Mutating a Minibinder Against a GNAT Family Acetyltransferase

The site on this actinomycete GNAT family acetyltransferase posed a mixed chemical problem. It combined a strand edge, whose backbone needed hydrogen-bond partners, with leucines and tryptophans that would favor burial and charged side chains that would resist it. A 63-residue minibinder had to accommodate all three.

The target sequence was: MPSARAVLQRYADMRAADTGSLHGIWLDGKLVGGVLFLNFDAENANCEVGCWLEPAGTGRGLVTRAMRILIDWAVDVRGIHRVEWIAASGNRPSLNVARRLGMSRDGVQRERYPHRGVRHDLEIWSVLAPEWRAARARSARDDH

The starting binder was: MFLEDLPPEEYEEAKKIMNELFNDPEYMKKFKEDRKKNGKKGQPGLEELEDDIYIMEFILLDL

Predicted structure:
Amino acid sequence: MPSARAVLQRYADMRAADTGSLHGIWLDGKLVGGVLFLNFDAENANCEVGCWLEPAGTGRGLVTRAMRILIDWAVDVRGIHRVEWIAASGNRPSLNVARRLGMSRDGVQRERYPHRGVRHDLEIWSVLAPEWRAARARSARDDH
Amino acid sequence: MFLEDLPPEEYEEAKKIMNELFNDPEYMKKFKEDRKKNGKKGQPGLEELEDDIYIMEFILLDL
């Protein structure tokens, strides 16, 4: 079983290797969730992002707001072209975040992930850099 | 593996470690110095969304 220190060290190693990173979200000095880069592939300009959030962090748009900061940086500074979000079809909260970020569903890997006697579909969602920039420009105009 | 996928006691330990670092003024001073020297171009390090709400990159410093 992995320990807390081993998992945190793994994220530190991924960051050093430029293959991922962990960003905590703090509310009133207490960790309530986080957003992540996973499988960061600078050579091919692809990355995957993910998140987690405790109930105490819900209702404030924290994941969506934090993820916009990460994706902005990935697209604007690192030249990432394609950002992926992968989640089980039954994980509605996660899929709703992908939709709020303006992602499109590329497809479904049918029965890809076996877990406790059930084989789950994995949905692959993505946003491309031109789409991200266009959506951000529309949001900036609408806020004025 | 996401932190919340850890066994409950290990998840609580990971949160404790991250909270202790975030709330330690000495660690935060070193973190800000490290980010100025060694941060990748514009990499999100410590961001304030609004009063009392922060996003901070996890790194291991010599502590």
């Amino acid at each position: 079983m992995p320990s807390a220190r081993a998992v945190l060290q793994r994220y530190a190693d991924m960051r050093a290797a430029d293959t991922g990173s962990l960003h905590g979200i703090w509310l009133d000095g207490k960790l309530v969730g986080g957003v992540l880069f996973l499988n960061f592939d600078a050579e091919n300009a692809n990355c995957e992002v993910g998140c987690w959030l405790e109930p105490a962090g819900t209702g404030r748009g924290l994941v969506t707001r934090a993820m916009r900061i990460l994706i902005d940086w990935a697209v604007d500074v690192r030249g990432i072209h394609r950002v992926e979000w992968i989640a089980a079809s039954g994980n509605r909260p996660s899929l709703n975040v992908a939709r709020r970020l303006g992602m499109s569903r590329d497809g479904v890997q049918r029965e890809r992930y076996p877990h406790r006697g059930v084989r789950h579909d994995l949905e692959i969602w993505s946003v491309l850099a031109p789409e991200w920039r266009a959506a951000r420009a529309r949001s900036a105009r609408d806020d004025h | 593996m996401f932190l919340e996928d850890l066994p409950p006691e290990e998840y609580e330990e990971a949160k404790k470690i991250m909270n202790e670092l975030f709330n330690d003024p000495e660690y935060m001073k070193k973190f800000k110095e490290d980010r100025k020297k060694n941060g990748k171009k514009g990499q999100p390090g410590l961001e304030e969304l609004e009063d009392d709400i922060y996003i901070m990159e996890f790194i291991l410093l010599d502590l």

The binder's first helix lay against the target's Leu8, Trp26 and Leu31, while its second strand paired with the target backbone from Leu22 to Asp28. All structures and binding effects described here came from computation, and none was tested by experiment. At each step a script mutated the baseline, the best binder up to that point. Because mutations came in groups, their individual contributions could only be inferred.

The first step changed alanine 14 to glutamate, glutamate 47 to aspartate and glutamate 50 to histidine, and predicted binding was greatly reduced. The binder shifted, its helical position 14 left the target's Ala4, and His50 lost the salt bridge to target Arg65. Asp47 exchanged contact with target Ile69 for a hydrogen bond to His23. A charge at position 14 probably suited its nonpolar surroundings poorly.

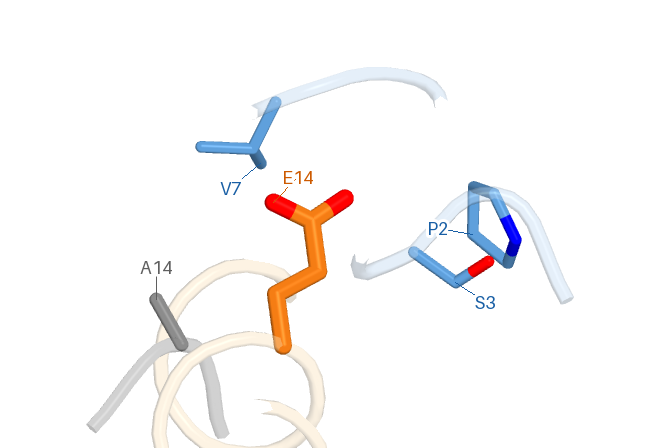
Alanine 14 to glutamate, with the old binder overlaid on the new pose, the old side chain gray, the new one orange, and target Pro2, Ser3 and Val7 blue. Throughout, dashed lines are the polar contacts of just the one model drawn; a bond that most other predictions lack is treated as absent in the text.

Isoleucine 17 to phenylalanine, with phenylalanine 58 to histidine, was computed to be strongly unfavorable. The binder's Phe17 kept target Leu8 but lost Arg5. His58, just beyond the second strand, retained its backbone bond to target Leu22 and hydrogen-bonded to Trp26, but left Leu8. Burying a polar ring among leucines may have cost more than the new bond returned.

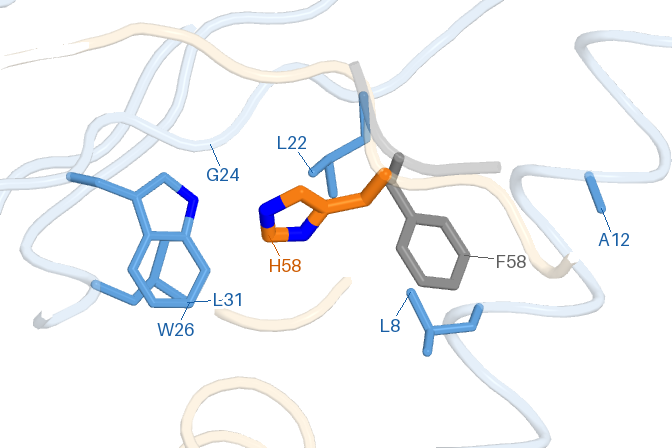
Phenylalanine 58 to histidine among target Leu8, Leu22, Trp26 and Leu31.

Lysine 15 to alanine and glutamate 47 to lysine left predicted binding essentially unchanged. The binder's Ala15 gave up a salt bridge to target Glu54 and only grazed Leu31, while Lys47 still rested against Ile69. That ion pair appeared dispensable, although the two effects could have canceled.

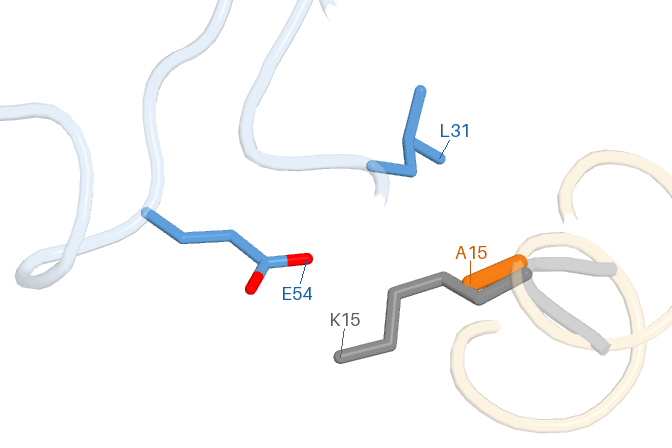
Lysine 15 to alanine beside target Leu31 and Glu54.

The next variant carried phenylalanine 2 to valine, leucine 49 to alanine and isoleucine 53 to arginine, and was inferior by the score. Near the binder's N-terminus, Val2 lost target Leu36 and Leu38. On the strands, Ala49 no longer reached target Arg65, and Arg53 gave up the close fit against Leu27 and Leu62. All three mutations thus removed nonpolar contact.

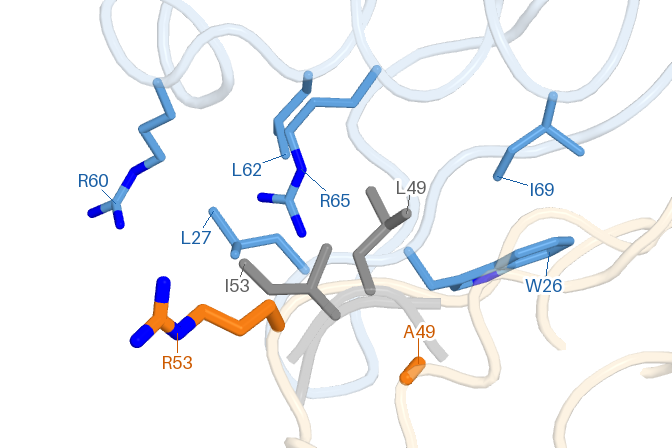
Isoleucine 53 to arginine and leucine 49 to alanine near target Leu27, Leu62 and Arg65.

With methionine 18 to arginine, glutamate 47 to valine and tyrosine 54 to arginine, predicted binding was sharply reduced. The binder's Met18 had reached from the first helix to target Leu8, Leu22, Trp26 and Leu31, whereas Arg18 met only Trp26. Val47 and Arg54 preserved their predecessors' contacts, so a charge in this hydrophobic cluster was the likeliest cause.

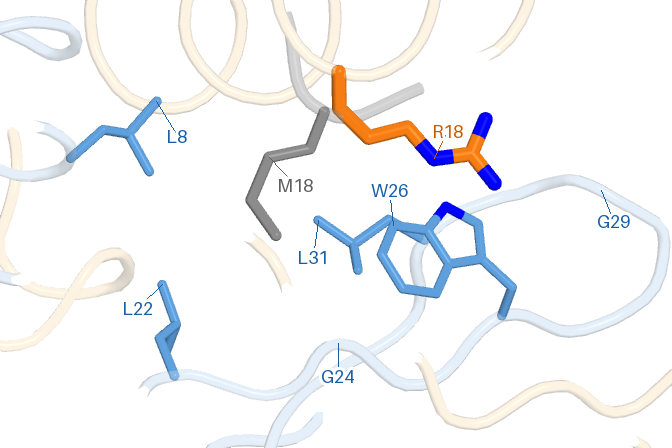
Methionine 18 to arginine among target Leu8, Leu22, Trp26 and Leu31.

Leucine 3 to arginine, tyrosine 11 to lysine and glutamate 57 to aspartate were together computed to be unfavorable. The binder's Arg3 left target Leu8 and Trp52 for Leu38 and a salt bridge with Glu48. Lys11 lost the tyrosine's hydrogen bonds to target Trp52 and Glu54, while Asp57 remained paired with Arg15. The new ion pair apparently could not offset the losses around Trp52.

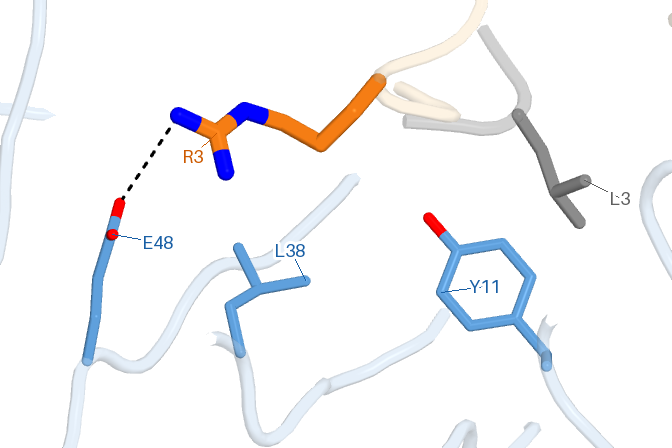
Leucine 3 to arginine near target Tyr11, Leu38 and Glu48, with the old binder overlaid on the new pose.

Phenylalanine 22 to tyrosine and leucine 60 to serine made no appreciable difference to the score. The binder's Tyr22 kept an aromatic ring against target Trp26, though it lost Gly29. Ser60 surrendered most of the leucine's contact with target Gln9 and Ala12, suggesting that this patch was peripheral.

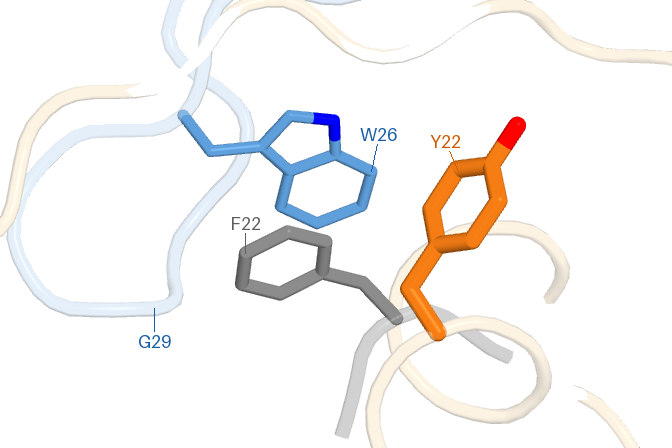
Phenylalanine 22 to tyrosine beside target Trp26 and Gly29.

Predicted binding was reduced by glutamate 4 to phenylalanine with phenylalanine 22 to leucine. The binder's Phe4 touched target Trp52, as the glutamate had, and gained no further partner. Leu22 stayed against target Trp26 but lost Gly29, and the neighboring hydrogen bond from binder Asn23 to Gly29 disappeared. Leucine may have supported this end of the helix less well than a phenyl ring.

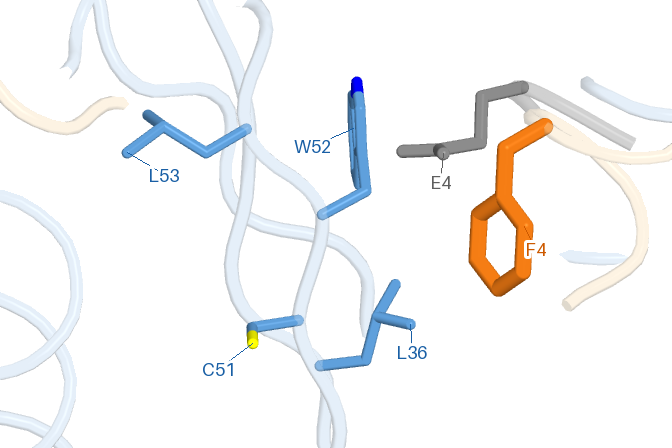
Glutamate 4 to phenylalanine near target Leu36 and Trp52.

Leucine 6 to threonine, tyrosine 54 to glutamine and glutamate 57 to tyrosine gave a design inferior by the score. The binder's Thr6 lost target Pro2 and Val7. Gln54 paired with the backbone of target Asp28 instead of Trp26, and Tyr57 abandoned the Arg15 salt bridge for Ile25, Ala66 and Ile69. The strand seemed to have slipped out of register.

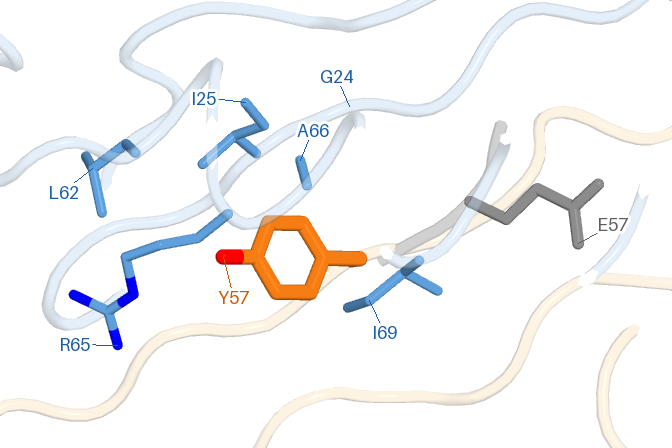
Glutamate 57 to tyrosine near target Ile25, Ala66 and Ile69, with the old binder overlaid on the new pose.

When glutamate 47 to isoleucine was combined with isoleucine 59 to threonine, predicted binding was improved, and both mutations entered the baseline. On the binder's first strand, Ile47 met target Ile69 as before, but now with a wholly nonpolar side chain. Thr59 lost contact with target Arg15. Better hydrophobic matching was plausible, although valine 47 had not rescued an earlier variant and no new contact explained the gain.

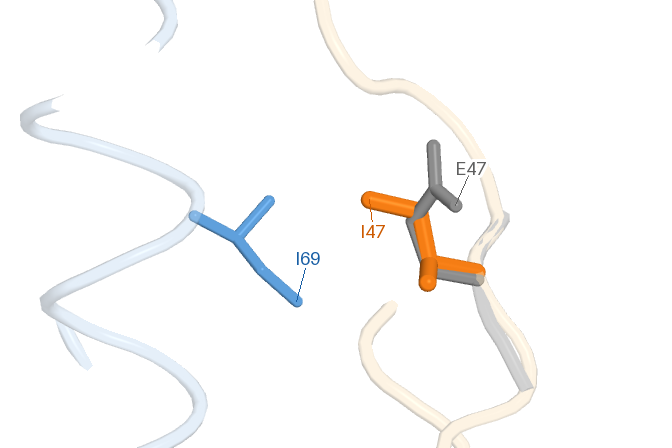
Glutamate 47 to isoleucine against target Ile69.

Against this baseline, phenylalanine 2 to valine, tyrosine 11 to asparagine and glutamate 50 to aspartate were computed to be unfavorable. The binder's Val2 again lost target Leu36 and Leu38, and Asn11 traded its bonds to Trp52 and Glu54 for one to the Pro2 backbone. Since Asp50 kept the salt bridge to target Arg65, the missing aromatic rings were probably responsible.

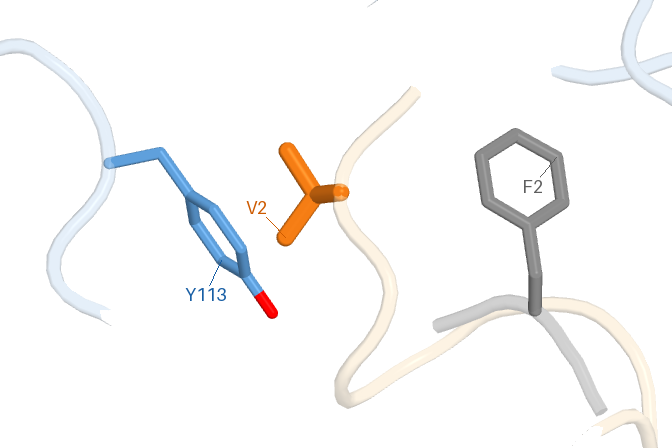
Phenylalanine 2 to valine with target Tyr113, the old binder overlaid on the new pose.

Leucine 3 to isoleucine, glutamate 4 to aspartate and phenylalanine 22 to leucine proved far inferior by the score. The binder's Ile3 and Asp4 both still met target Trp52, but Ile3 lost Leu8. With Leu22, the bond from binder Asn23 to target Gly29 vanished again, as did that from binder Asn19 to Leu31. Chemically conservative mutations thus seemed to loosen both ends of the helix.

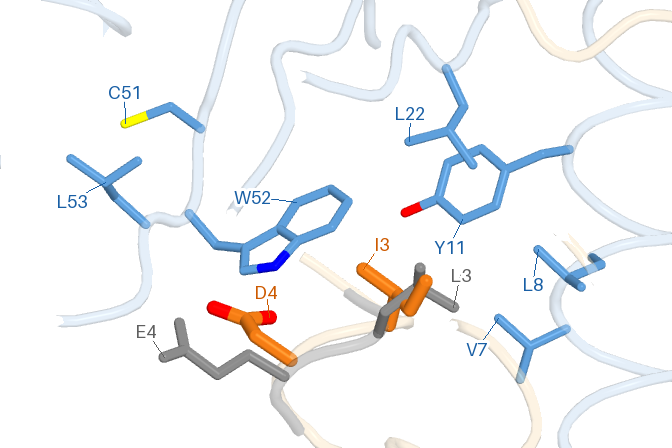
Leucine 3 to isoleucine and glutamate 4 to aspartate near target Val7, Leu8 and Trp52.

The following step introduced asparagine 19 to aspartate, lysine 40 to asparagine and aspartate 52 to glycine. It was superior by the score, and all three were carried forward. The binder's Asp19 preserved hydrogen bonds to target Trp26 and Leu31, while Asn40 gained contact with Arg15 and the surrounding loop engaged Asp18, His23 and Leu70. Between the strands, Gly52 kept its backbone bond to target Asp28 without placing a second carboxylate beside it. Relief of charge repulsion may therefore have contributed.

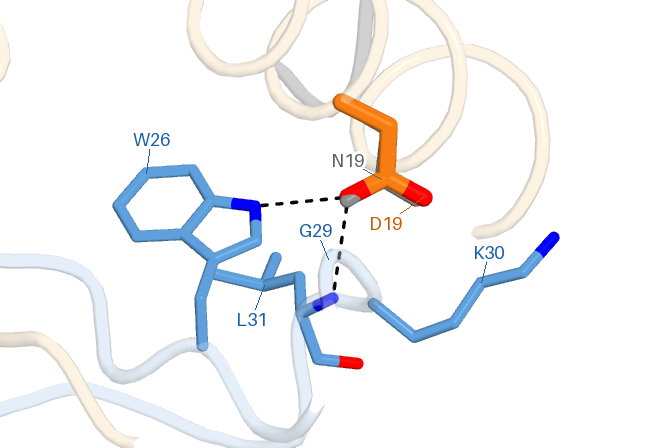
Asparagine 19 to aspartate near target Trp26, Gly29 and Leu31.

Predicted binding was little changed by alanine 14 to valine and aspartate 51 to glutamate, and neither was retained. The binder's Val14 touched target Ala4 and Leu8 just as alanine had, while loop position 51 made no lasting contact in either form.

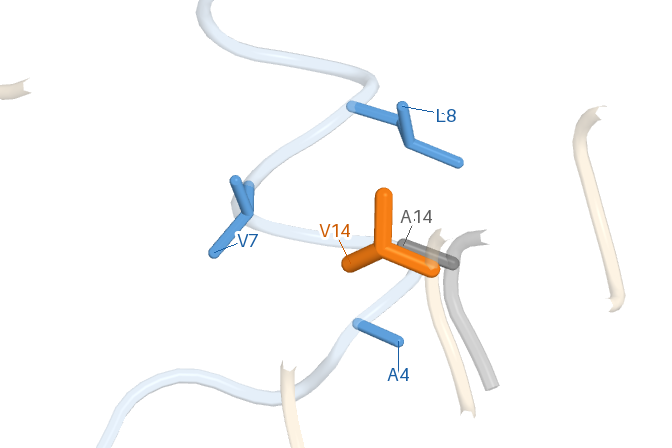
Alanine 14 to valine beside target Ala4, Val7 and Leu8.

Methionine 18 to threonine, phenylalanine 22 to tryptophan and methionine 56 to tyrosine were computed to be highly unfavorable. All three new side chains touched target Trp26, and Tyr56 kept its backbone bond to Gly24. However, the short Thr18 lost target Leu8, Leu22 and Leu31, and Trp22 lost Gly29. Larger rings nearby apparently could not replace the reach of methionine 18.

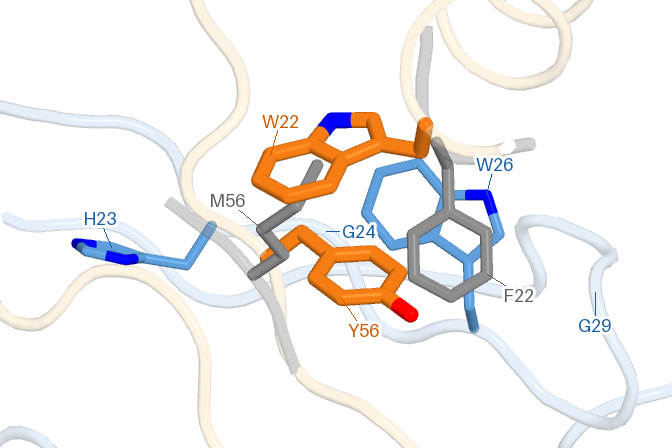
Methionine 56 to tyrosine and phenylalanine 22 to tryptophan near target Gly24, Trp26 and Gly29.

Methionine 1 to aspartate, aspartate 19 to phenylalanine and glutamate 57 to serine reduced predicted binding. The binder's Asp1 lost a backbone hydrogen bond to target Tyr11, Phe19 lay against Trp26 without the bonds to Trp26 and Leu31, and Ser57 lost the Arg15 salt bridge. Each mutation removed a polar interaction, which plausibly explained the decline.

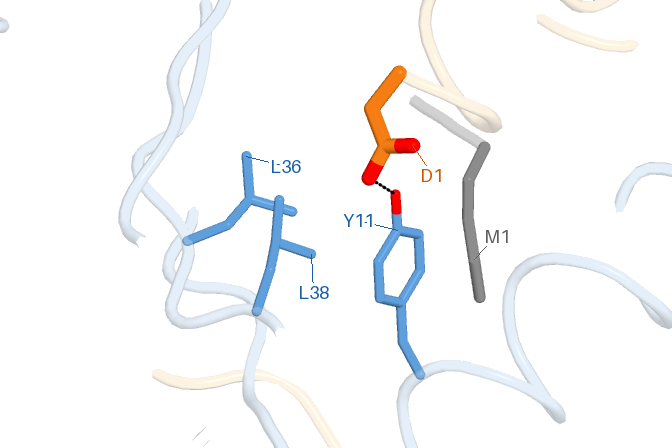
Methionine 1 to aspartate near target Tyr11, Leu36 and Leu38, with the old binder overlaid on the new pose.

Alanine 14 to valine, now with isoleucine 55 to leucine, was roughly neutral by the score, and the baseline stood. The binder's Val14 added target Val7, and Leu55 kept the isoleucine's contacts with His23 and Ala66. Both positions seemed to tolerate modest aliphatic variation.

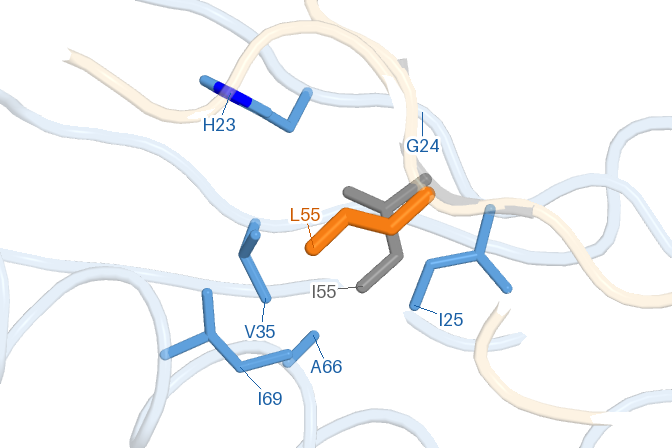
Isoleucine 55 to leucine near target His23, Ile25 and Ala66.

After asparagine 40 to histidine, glutamine 43 to serine and isoleucine 55 to proline, predicted binding was much reduced. The binder's His40 and Ser43 formed backbone hydrogen bonds to target Trp73, but the former left Arg15 and the latter Ser21 and His23. Pro55 exchanged target His23 and Ala66 for Ile25, and binder Gly52 lost its bond to Asp28. Proline, which lacks an amide hydrogen and constrains the backbone, probably distorted the strand.

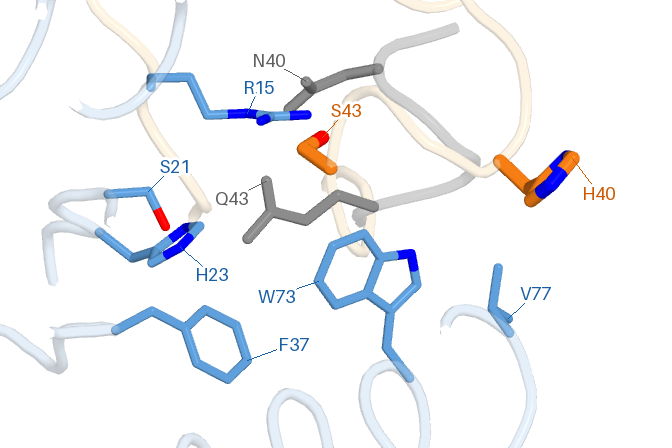
Glutamine 43 to serine and asparagine 40 to histidine near target Arg15, Ser21, His23 and Trp73.

Asparagine 38 to serine with glutamate 50 to leucine was inferior by the score. The binder's position 38 made no persistent contact before or after. Leu50 touched target Leu62 and Arg65 but could not form the salt bridge, suggesting that charge pairing mattered more here than nonpolar contact.

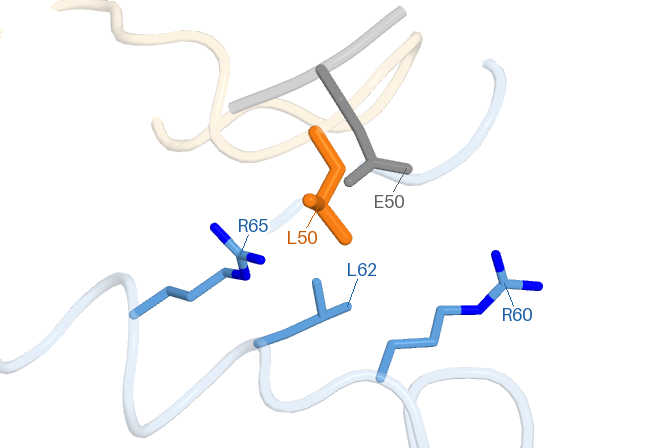
Glutamate 50 to leucine near target Arg60, Leu62 and Arg65.

The best design overall therefore carried Asp19, Asn40, Ile47, Gly52 and Thr59. It was superior to the start by the score, and its interface was predicted with confidence.

Its sequence was: MFLEDLPPEEYEEAKKIMDELFNDPEYMKKFKEDRKKNGNKGQPGLIELEDGIYIMEFTLLDL

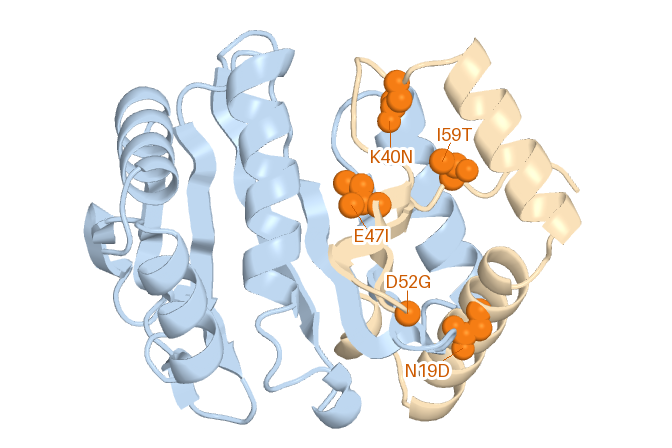
The final complex, with the target pale blue, the binder pale orange and the side chains that differ from the start as orange spheres.

Taken together, the predictions favored a binder with a long nonpolar side chain at position 18 and a phenyl ring at 58 against the target's Leu8 and Leu22, and phenylalanine or tyrosine at 22 against Trp26. They favored keeping the binder's Phe2, Leu3 and Tyr11 around target Leu36, Leu38 and Trp52, and aliphatic residues at 47, 53 and 55 facing Ile69, Leu62 and Ala66. The preferred polar contacts were a small hydrogen-bonding residue at binder position 19 and acids at 50 and 57 opposite target Arg65 and Arg15. The predictions argued against charges in the hydrophobic cluster, smaller replacements for the aromatic anchors, proline or a shifted register in the paired strand, and possibly an acid facing the target's Asp28.